# Notebook: a nanobody against a DUF3617 family protein

The target is a DUF3617 family protein from Novosphingobium, possibly one domain of it. The binder is a nanobody (VHH) of 116 residues, numbered sequentially along its chain. Every structure and every change in binding described here comes from computation, not from an experiment.

Target sequence: MFFPLFLALAAPAAEVVPEDRMRLEGRCTYNQEVLKHRDDTVLAQCDAVALDDRENDTASIAFDLRSWDVTMLRFQGKMTGPDTMTVRQLTLRNGTRDEATGSCRIFRVEGRVSVVSCLATIRGRAYAANIDVSHNQN
Starting design: EVQLVESGGGLVQAGGSLRLFCAASGFTFSSSHMAWLRQAPGKRREWVALILPDGSTNYADSVKDRFTISRDNAKNTVSLQMNSLKPEDTAIYFCARFLFAVIDLWGQGTQVTVSS

Here is the predicted structure of the unmutated complex.
Amino acid sequence: MFFPLFLALAAPAAEVVPEDRMRLEGRCTYNQEVLKHRDDTVLAQCDAVALDDRENDTASIAFDLRSWDVTMLRFQGKMTGPDTMTVRQLTLRNGTRDEATGSCRIFRVEGRVSVVSCLATIRGRAYAANIDVSHNQN
Amino acid sequence: EVQLVESGGGLVQAGGSLRLFCAASGFTFSSSHMAWLRQAPGKRREWVALILPDGSTNYADSVKDRFTISRDNAKNTVSLQMNSLKPEDTAIYFCARFLFAVIDLWGQGTQVTVSS
Repeated sequence: MFFPLFLALAAPAAEVVPEDRMRLEGRCTYNQEVLKHRDDTVLAQCDAVALDDRENDTASIAFDLRSWDVTMLRFQGKMTGPDTMTVRQLTLRNGTRDEATGSCRIFRVEGRVSVVSCLATIRGRAYAANIDVSHNQN
Repeated sequence: EVQLVESGGGLVQAGGSLRLFCAASGFTFSSSHMAWLRQAPGKRREWVALILPDGSTNYADSVKDRFTISRDNAKNTVSLQMNSLKPEDTAIYFCARFLFAVIDLWGQGTQVTVSS
């Protein structure tokens, strides 16, 4: 685990420390406006998210249901900013991997990850995940 | 003022073509994620096509190879070219902006009716 103990004013991108693979607990939640889209968008159930930024410009954001030891959705693509990923592939709960188009964003409060939110489509079928991260983890 | 305004709907014969337009105002359009959705009477709303800021697209199977989504960042528009129209394409078509798990801006919709 790495904490910036230093008074380094220009913090490196180490806030997404591939230590790695940052894993955060929380709960996938959806407000009432989003729930109106259950007819056109699959809204994942989850209690954890894993962030993984690999060397070959491939990044992964996986939404897990830990009580069942299953990854519900895995969004894969490239980081296009410090907190934004363009999605190019999506792996579904059953292991099916398809080309997908969409994006993810990491939201922070006081430098700490607060929400991770993704949406992508496979041939017009939309899949979304939005996790509220439990406080005091990062 | 942030808004989306659709146009170009109407009545068309089966096998015909129609082009929908969506004019955007009040936000940075060139970085926005845009989509077309549709809803037929008595049916669930469905995603038709989407386009990312980098021009990447995705289509529903039912419209792939017949419909083309495109964007013009200079004019702040997204459009949907619809070819080989079928009666099953009859619906209200909505332009939408979406942000990560949320559609947060809708147009009013434009009616497309495809006659047999």

In its modelled pose, the starting nanobody lays CDR2, CDR3 and part of its framework across the target. On the framework side, R45 hydrogen-bonds to the target's H37 and forms a salt bridge with its D40, while W47 covers D40, L119, G124 and A126. In CDR2, L50 and L52 rest on the target's T101, D54 pairs with R88, and N58 hydrogen-bonds around T121 to G124. In CDR3, F98 meets L119, F100 lies along S103 to R105 and S117, and V102 touches V34. From CDR1, H33 hydrogen-bonds to S103.

Each trial starts from the best design so far, and its substitutions are kept only if predicted binding improves.

## CDR3 against L119 and V34

Trial 1 makes the substitution F98->Y in CDR3. Predicted affinity falls by a large margin. In the best design so far, F98 sits against the target's L119, an apolar contact. With Y98 the model finds no reliable placement, so no new contacts can be read. The likely problem is the added hydroxyl, which brings polarity to a greasy spot. F98 stays.

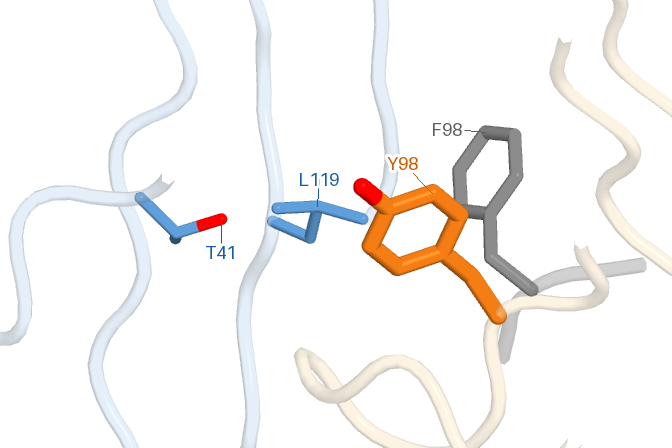
F98->Y near the target's T41 and L119, with the old side chain gray, the new one orange and the target's residues blue. Only one of the repeated predictions is pictured each time, with dashes for its possible hydrogen bonds; the discussion ignores those that don't recur across predictions.

Trial 2 puts a different residue at the same position, F98->V. It is predicted to be strongly deleterious. Again the pose is unreliable. Valine is apolar but much smaller than phenylalanine and not aromatic, so it probably covers L119 less well. F98 stays.

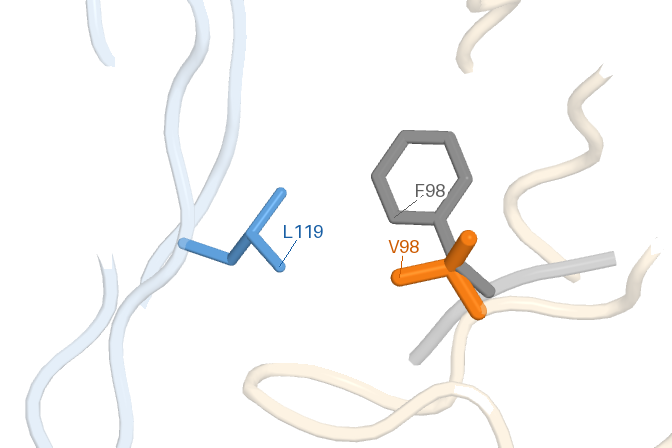
F98->V beside the target's L119.

Trial 3 turns to A101->V, also in CDR3. Predicted binding is reduced. A101 makes only glancing contact with the target, whereas V101 presses on V34, A128 and N130. More contact comes with a poorer prediction, and the contacts do not explain why. A101 stays.

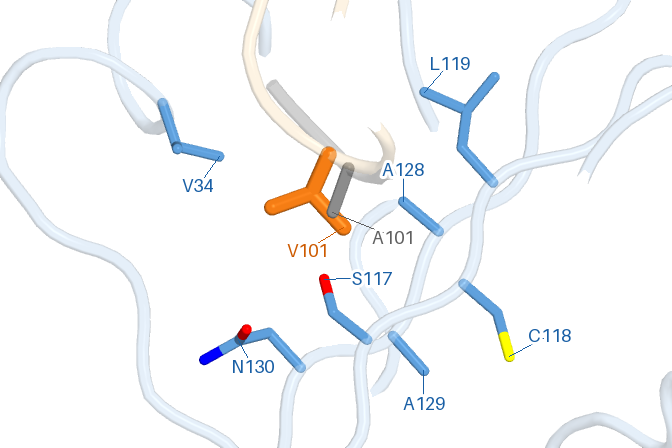
A101->V among target residues including V34, L119, A128 and N130.

## CDR2 and CDR3 along the target's strands

Trial 4 makes the substitution Y59->F at the end of CDR2. Predicted affinity is essentially unchanged. Residue 59 bonds to the target's G124 backbone to backbone, and F59 keeps that bond. The lost hydroxyl had no recorded target partner, which fits the neutral result. Y59 stays.

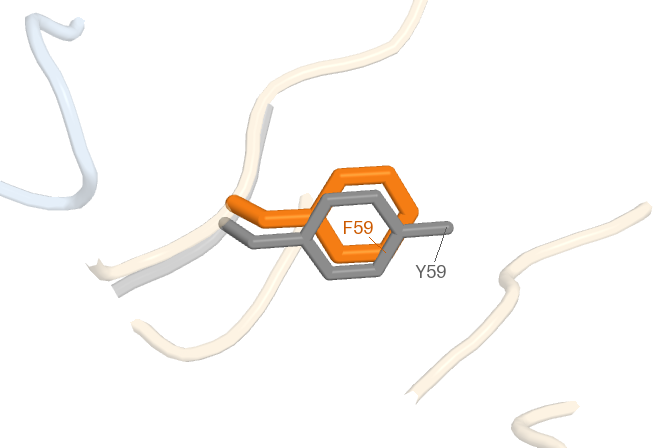
Y59->F, with no target residue close enough to be drawn.

Trial 5 makes the substitution F100->V in CDR3. It is expected to reduce affinity. F100 lies against the target's S103, C104, R105 and S117, and its backbone hydrogen-bonds to S117. V100 still reaches all four residues but loses the backbone bond. That loss, together with valine's smaller surface, may account for the drop. F100 stays.

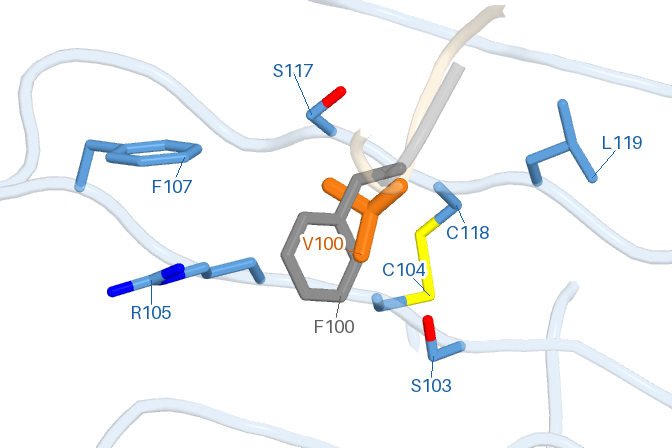
F100->V near target residues including S103, R105, S117 and L119.

Trial 6 makes the substitution L50->T in CDR2. Predicted affinity is far lower. L50 rests on the target's T101 and T121, and with T50 the model no longer gives a trustworthy pose. Threonine is smaller and more polar, so it probably gives up apolar contact here. L50 stays.

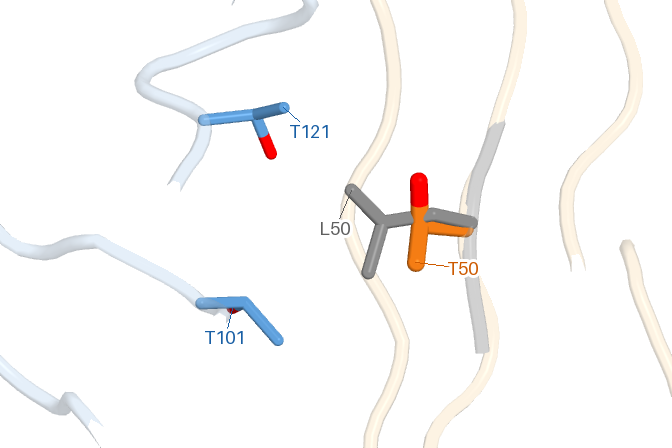
L50->T laid onto the earlier design's pose, near the target's T101 and T121.

Trial 7 returns to position 101 with A101->I. It is predicted to be neutral. I101 gains contact with the target's Y30, V34, A128 and N130, but F100 loses its contact with S117. The gain and the loss may offset each other. A101 stays.

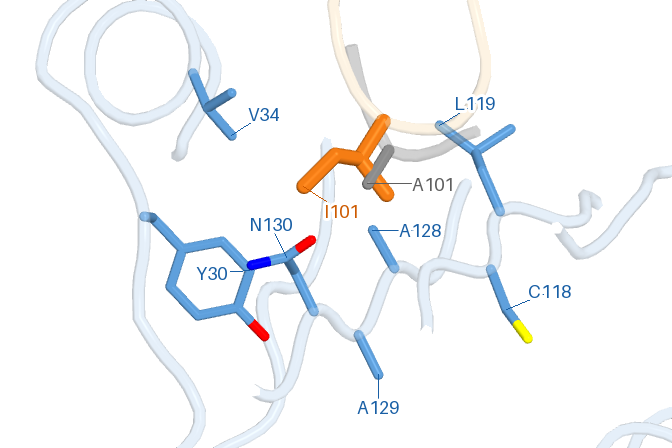
A101->I among target residues including Y30, V34, A128 and N130.

Trial 8 makes the substitution L50->P. Predicted binding is improved, and P50 is carried forward. P50 keeps contact with the target's T101 but not T121. W47 now touches T121, while losing its hydrogen bond to T41, and N58 gives up its contact with T121 and its bond to the backbone of G124. R44 also ends up near the target's R125, a like charge that should not help. This tally does not explain the gain, though proline, unlike threonine, keeps the position apolar.

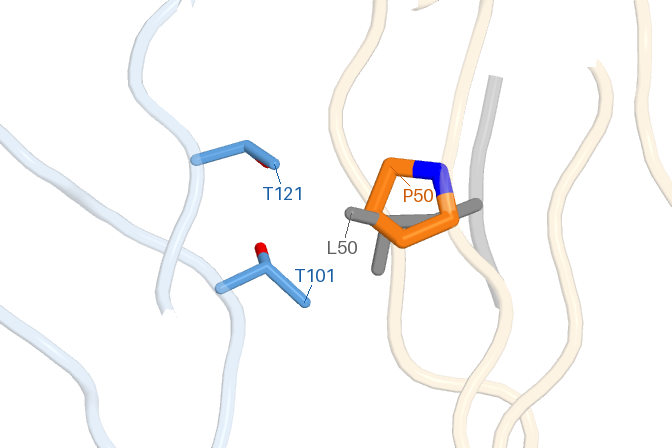
L50->P near the target's T101 and T121.

Trial 9 makes two CDR3 substitutions together, F100->P and A101->P. Predicted affinity rises, and both prolines are carried forward. F100 had touched S103, C104, R105, F107 and S117 on the target. P100 touches S103, R105, S117, C118 and L119, and its backbone hydrogen-bonds to R105. P101 rests on V34 and N130, where A101 only grazed the surface. Nearby, H33 now contacts S103 and V102 contacts H37. The two apolar prolines may suit this stretch, but the trial cannot say which one matters more.

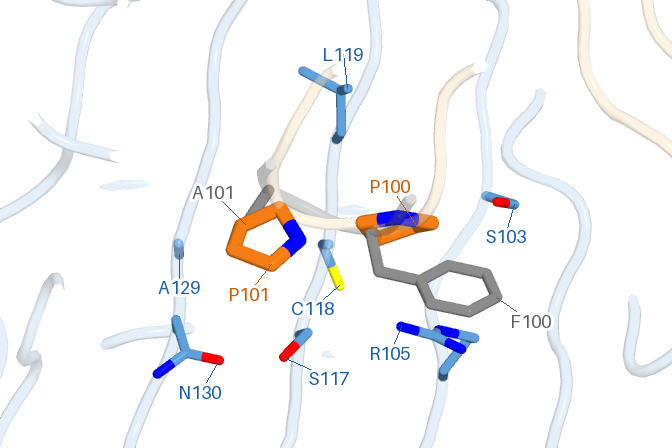
F100->P and A101->P near target residues including S103, R105, L119 and N130.

## CDR1 and the T101 side of CDR2

Trial 10 makes the substitution S31->D in CDR1. Predicted binding is unchanged. Neither S31 nor D31 has a steady target contact, so the new negative charge has no evident partner. P100's backbone bond to R105 and P101's contact with V34 disappear from the model, yet the prediction hardly moves. S31 stays.

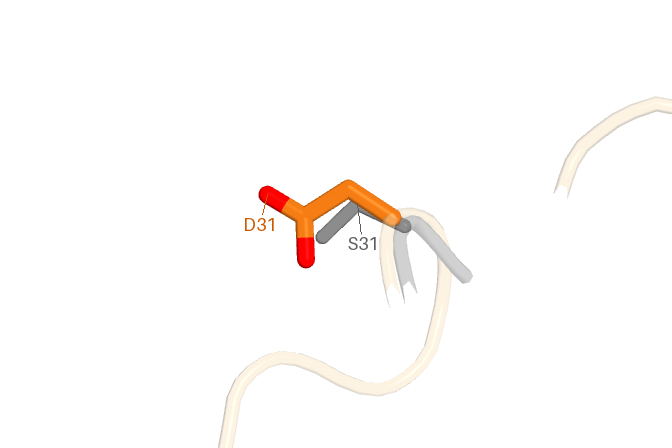
S31->D, with no target residue close enough to be drawn.

Trial 11 tests the new proline in CDR2 with P50->M. It is predicted to be severely deleterious. P50 touches only T101, while M50 touches both T101 and T121. N58 also gains contacts with those two residues, though it loses its hydrogen bond to the backbone of E99. By contact alone M50 looks better, so the contacts do not account for the fall. P50 stays.

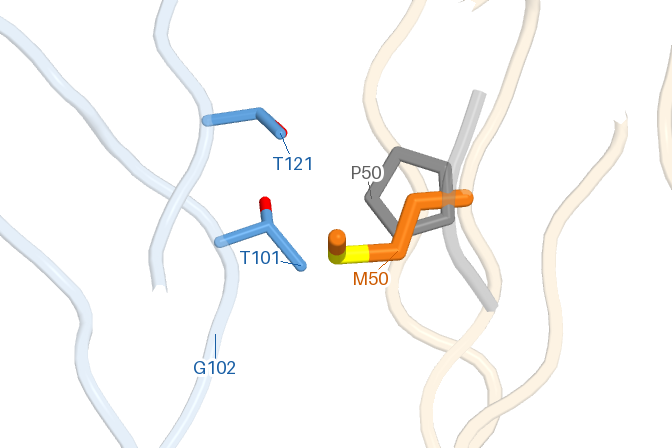
P50->M near the target's T101, G102 and T121.

Trial 12 combines Y59->S in CDR2 with F98->L in CDR3. Predicted affinity drops sharply. Residue 59 only grazes the target's R123 and G124 before and after. L98, however, loses the contact F98 had with L119, and T57's backbone bond to T101 goes too. Leucine is apolar but not aromatic, which may matter at 98, although the pair was not separated. Y59 and F98 stay.

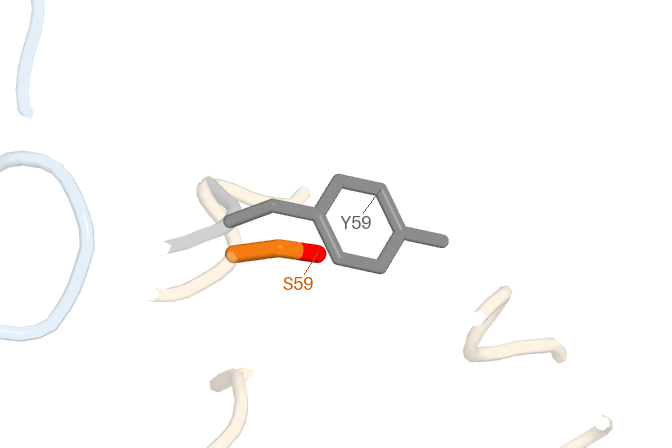
Y59->S, with no target residue close enough to be drawn.

## CDR3 and L52, from S103 to H37

Trial 13 makes the substitution P100->V. It is expected to reduce affinity. V100 still touches the target's S103, S117, C118 and L119, but loses R105, including the backbone hydrogen bond. H33 also leaves S103, and P101 leaves V34. These losses plausibly outweigh a new contact between L37 and D40. P100 stays.

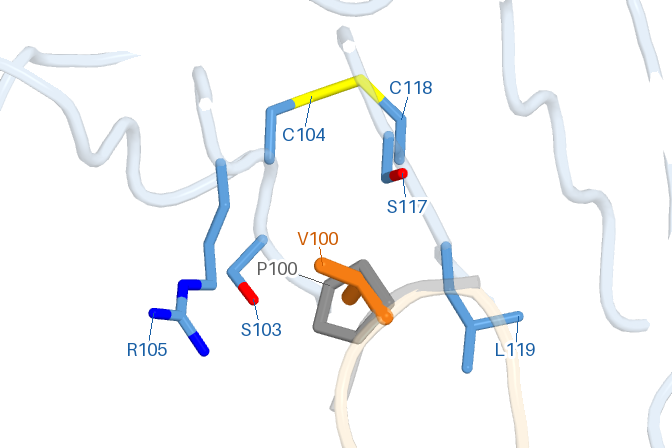
P100->V near target residues including S103, R105, S117 and L119.

Trial 14 makes the substitution L52->Q in CDR2. Predicted affinity is lower. L52 lies on the target's T101 and G102. Q52 keeps T101, adds T86 and hydrogen-bonds to the backbone of V87, but H33 loses its hydrogen bond to S103 and N58 its bond to the backbone of E99. One new polar contact probably does not repay the losses around it. L52 stays.

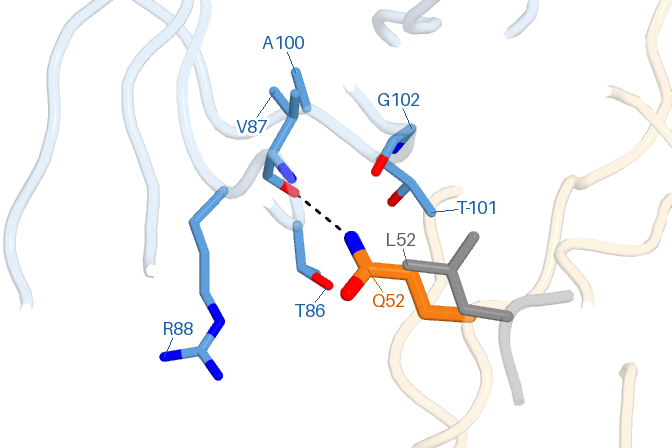
L52->Q near target residues including T86, V87, T101 and G102.

Trial 15 makes the substitution V102->G in CDR3. It is predicted to be beneficial, and G102 is carried forward. V102 rests on the target's V34 and H37, while the binder's G102 hardly meets the target at all. In exchange, R45 hydrogen-bonds to H37, W47 hydrogen-bonds to D40, and L37 touches D40. I103 loses its backbone bond to H37. Removing the side chain may make room for these framework contacts.

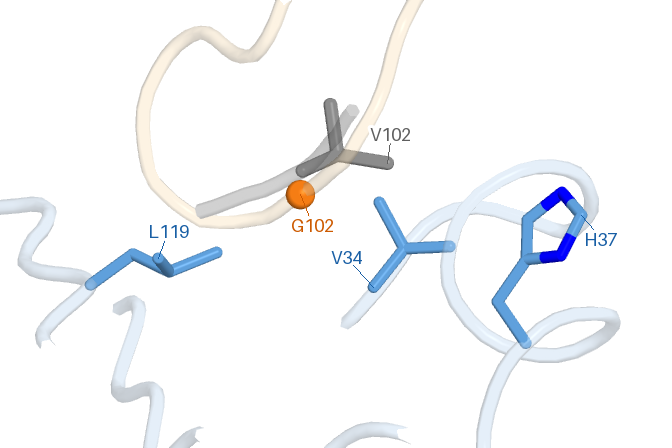
V102->G near the target's V34, H37 and L119.

Trial 16 pairs L52->A with Y59->W, both in CDR2. Predicted binding is reduced. A52 keeps only a slight touch on the target's T101, and W59 gains nothing over Y59. H33 shifts its contacts from S103 to G102, and T57 loses its backbone bond to T101. The smaller side chain at 52 is a plausible cause, but the two changes were not tested apart. L52 and Y59 stay.

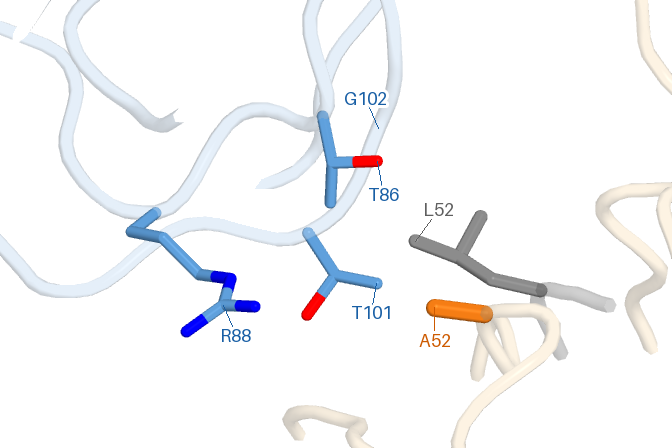
L52->A near the target's T86, R88, T101 and G102.

Trial 17 makes the substitution L52->F. Predicted affinity falls heavily. F52 still rests on the target's T101 and G102, and N58 gains hydrogen bonds to T101 and T121. But R45 loses both its hydrogen bond to H37 and its salt bridge with D40, and P50 leaves T101. The bulkier ring may disturb the wider fit. L52 stays.

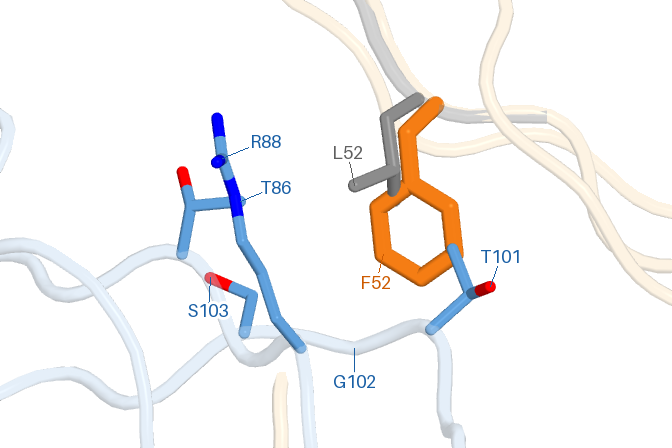
L52->F near target residues including T86, T101, G102 and S103.

## The best design overall

The best design overall carries L50->P, F100->P, A101->P and V102->G, and its predicted affinity is far higher than that of the starting design.

Final design: EVQLVESGGGLVQAGGSLRLFCAASGFTFSSSHMAWLRQAPGKRREWVAPILPDGSTNYADSVKDRFTISRDNAKNTVSLQMNSLKPEDTAIYFCARFLPPGIDLWGQGTQVTVSS

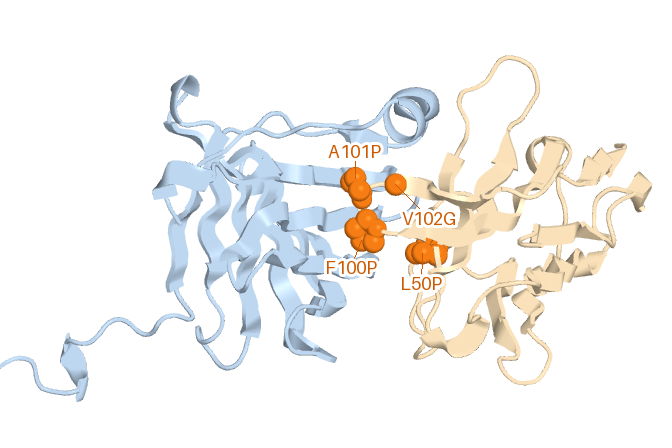
The whole final complex, with the target pale blue, the binder pale orange and the changed side chains as orange spheres.

## What this target wants from a binder

The predictions favor phenylalanine at 98, against the target's L119. Tyrosine and valine both fare far worse, as does leucine, though leucine came paired with Y59->S.

At 52, they favor leucine on T101 and G102. Glutamine and phenylalanine lower the prediction, and so does alanine in its pair.

At 50, they favor proline over leucine, threonine and methionine, for reasons the contacts leave open.

In CDR3, they favor proline at 100 over valine. Proline at 101 is less certain, because it arrived with P100. Glycine is favored over valine at 102, near H37.

Positions 31 and 59 look more forgiving: S31->D and Y59->F change little.

The framework and charged contacts were never varied, so their value is inferred from the final model alone. There, R45 and W47 hold H37 and D40, D54 pairs with R88, and D61 pairs with R123. Keeping them is the cautious choice.

The main thing to avoid is judging a substitution by added contact: A101->V and P50->M both gain contacts and still fare worse.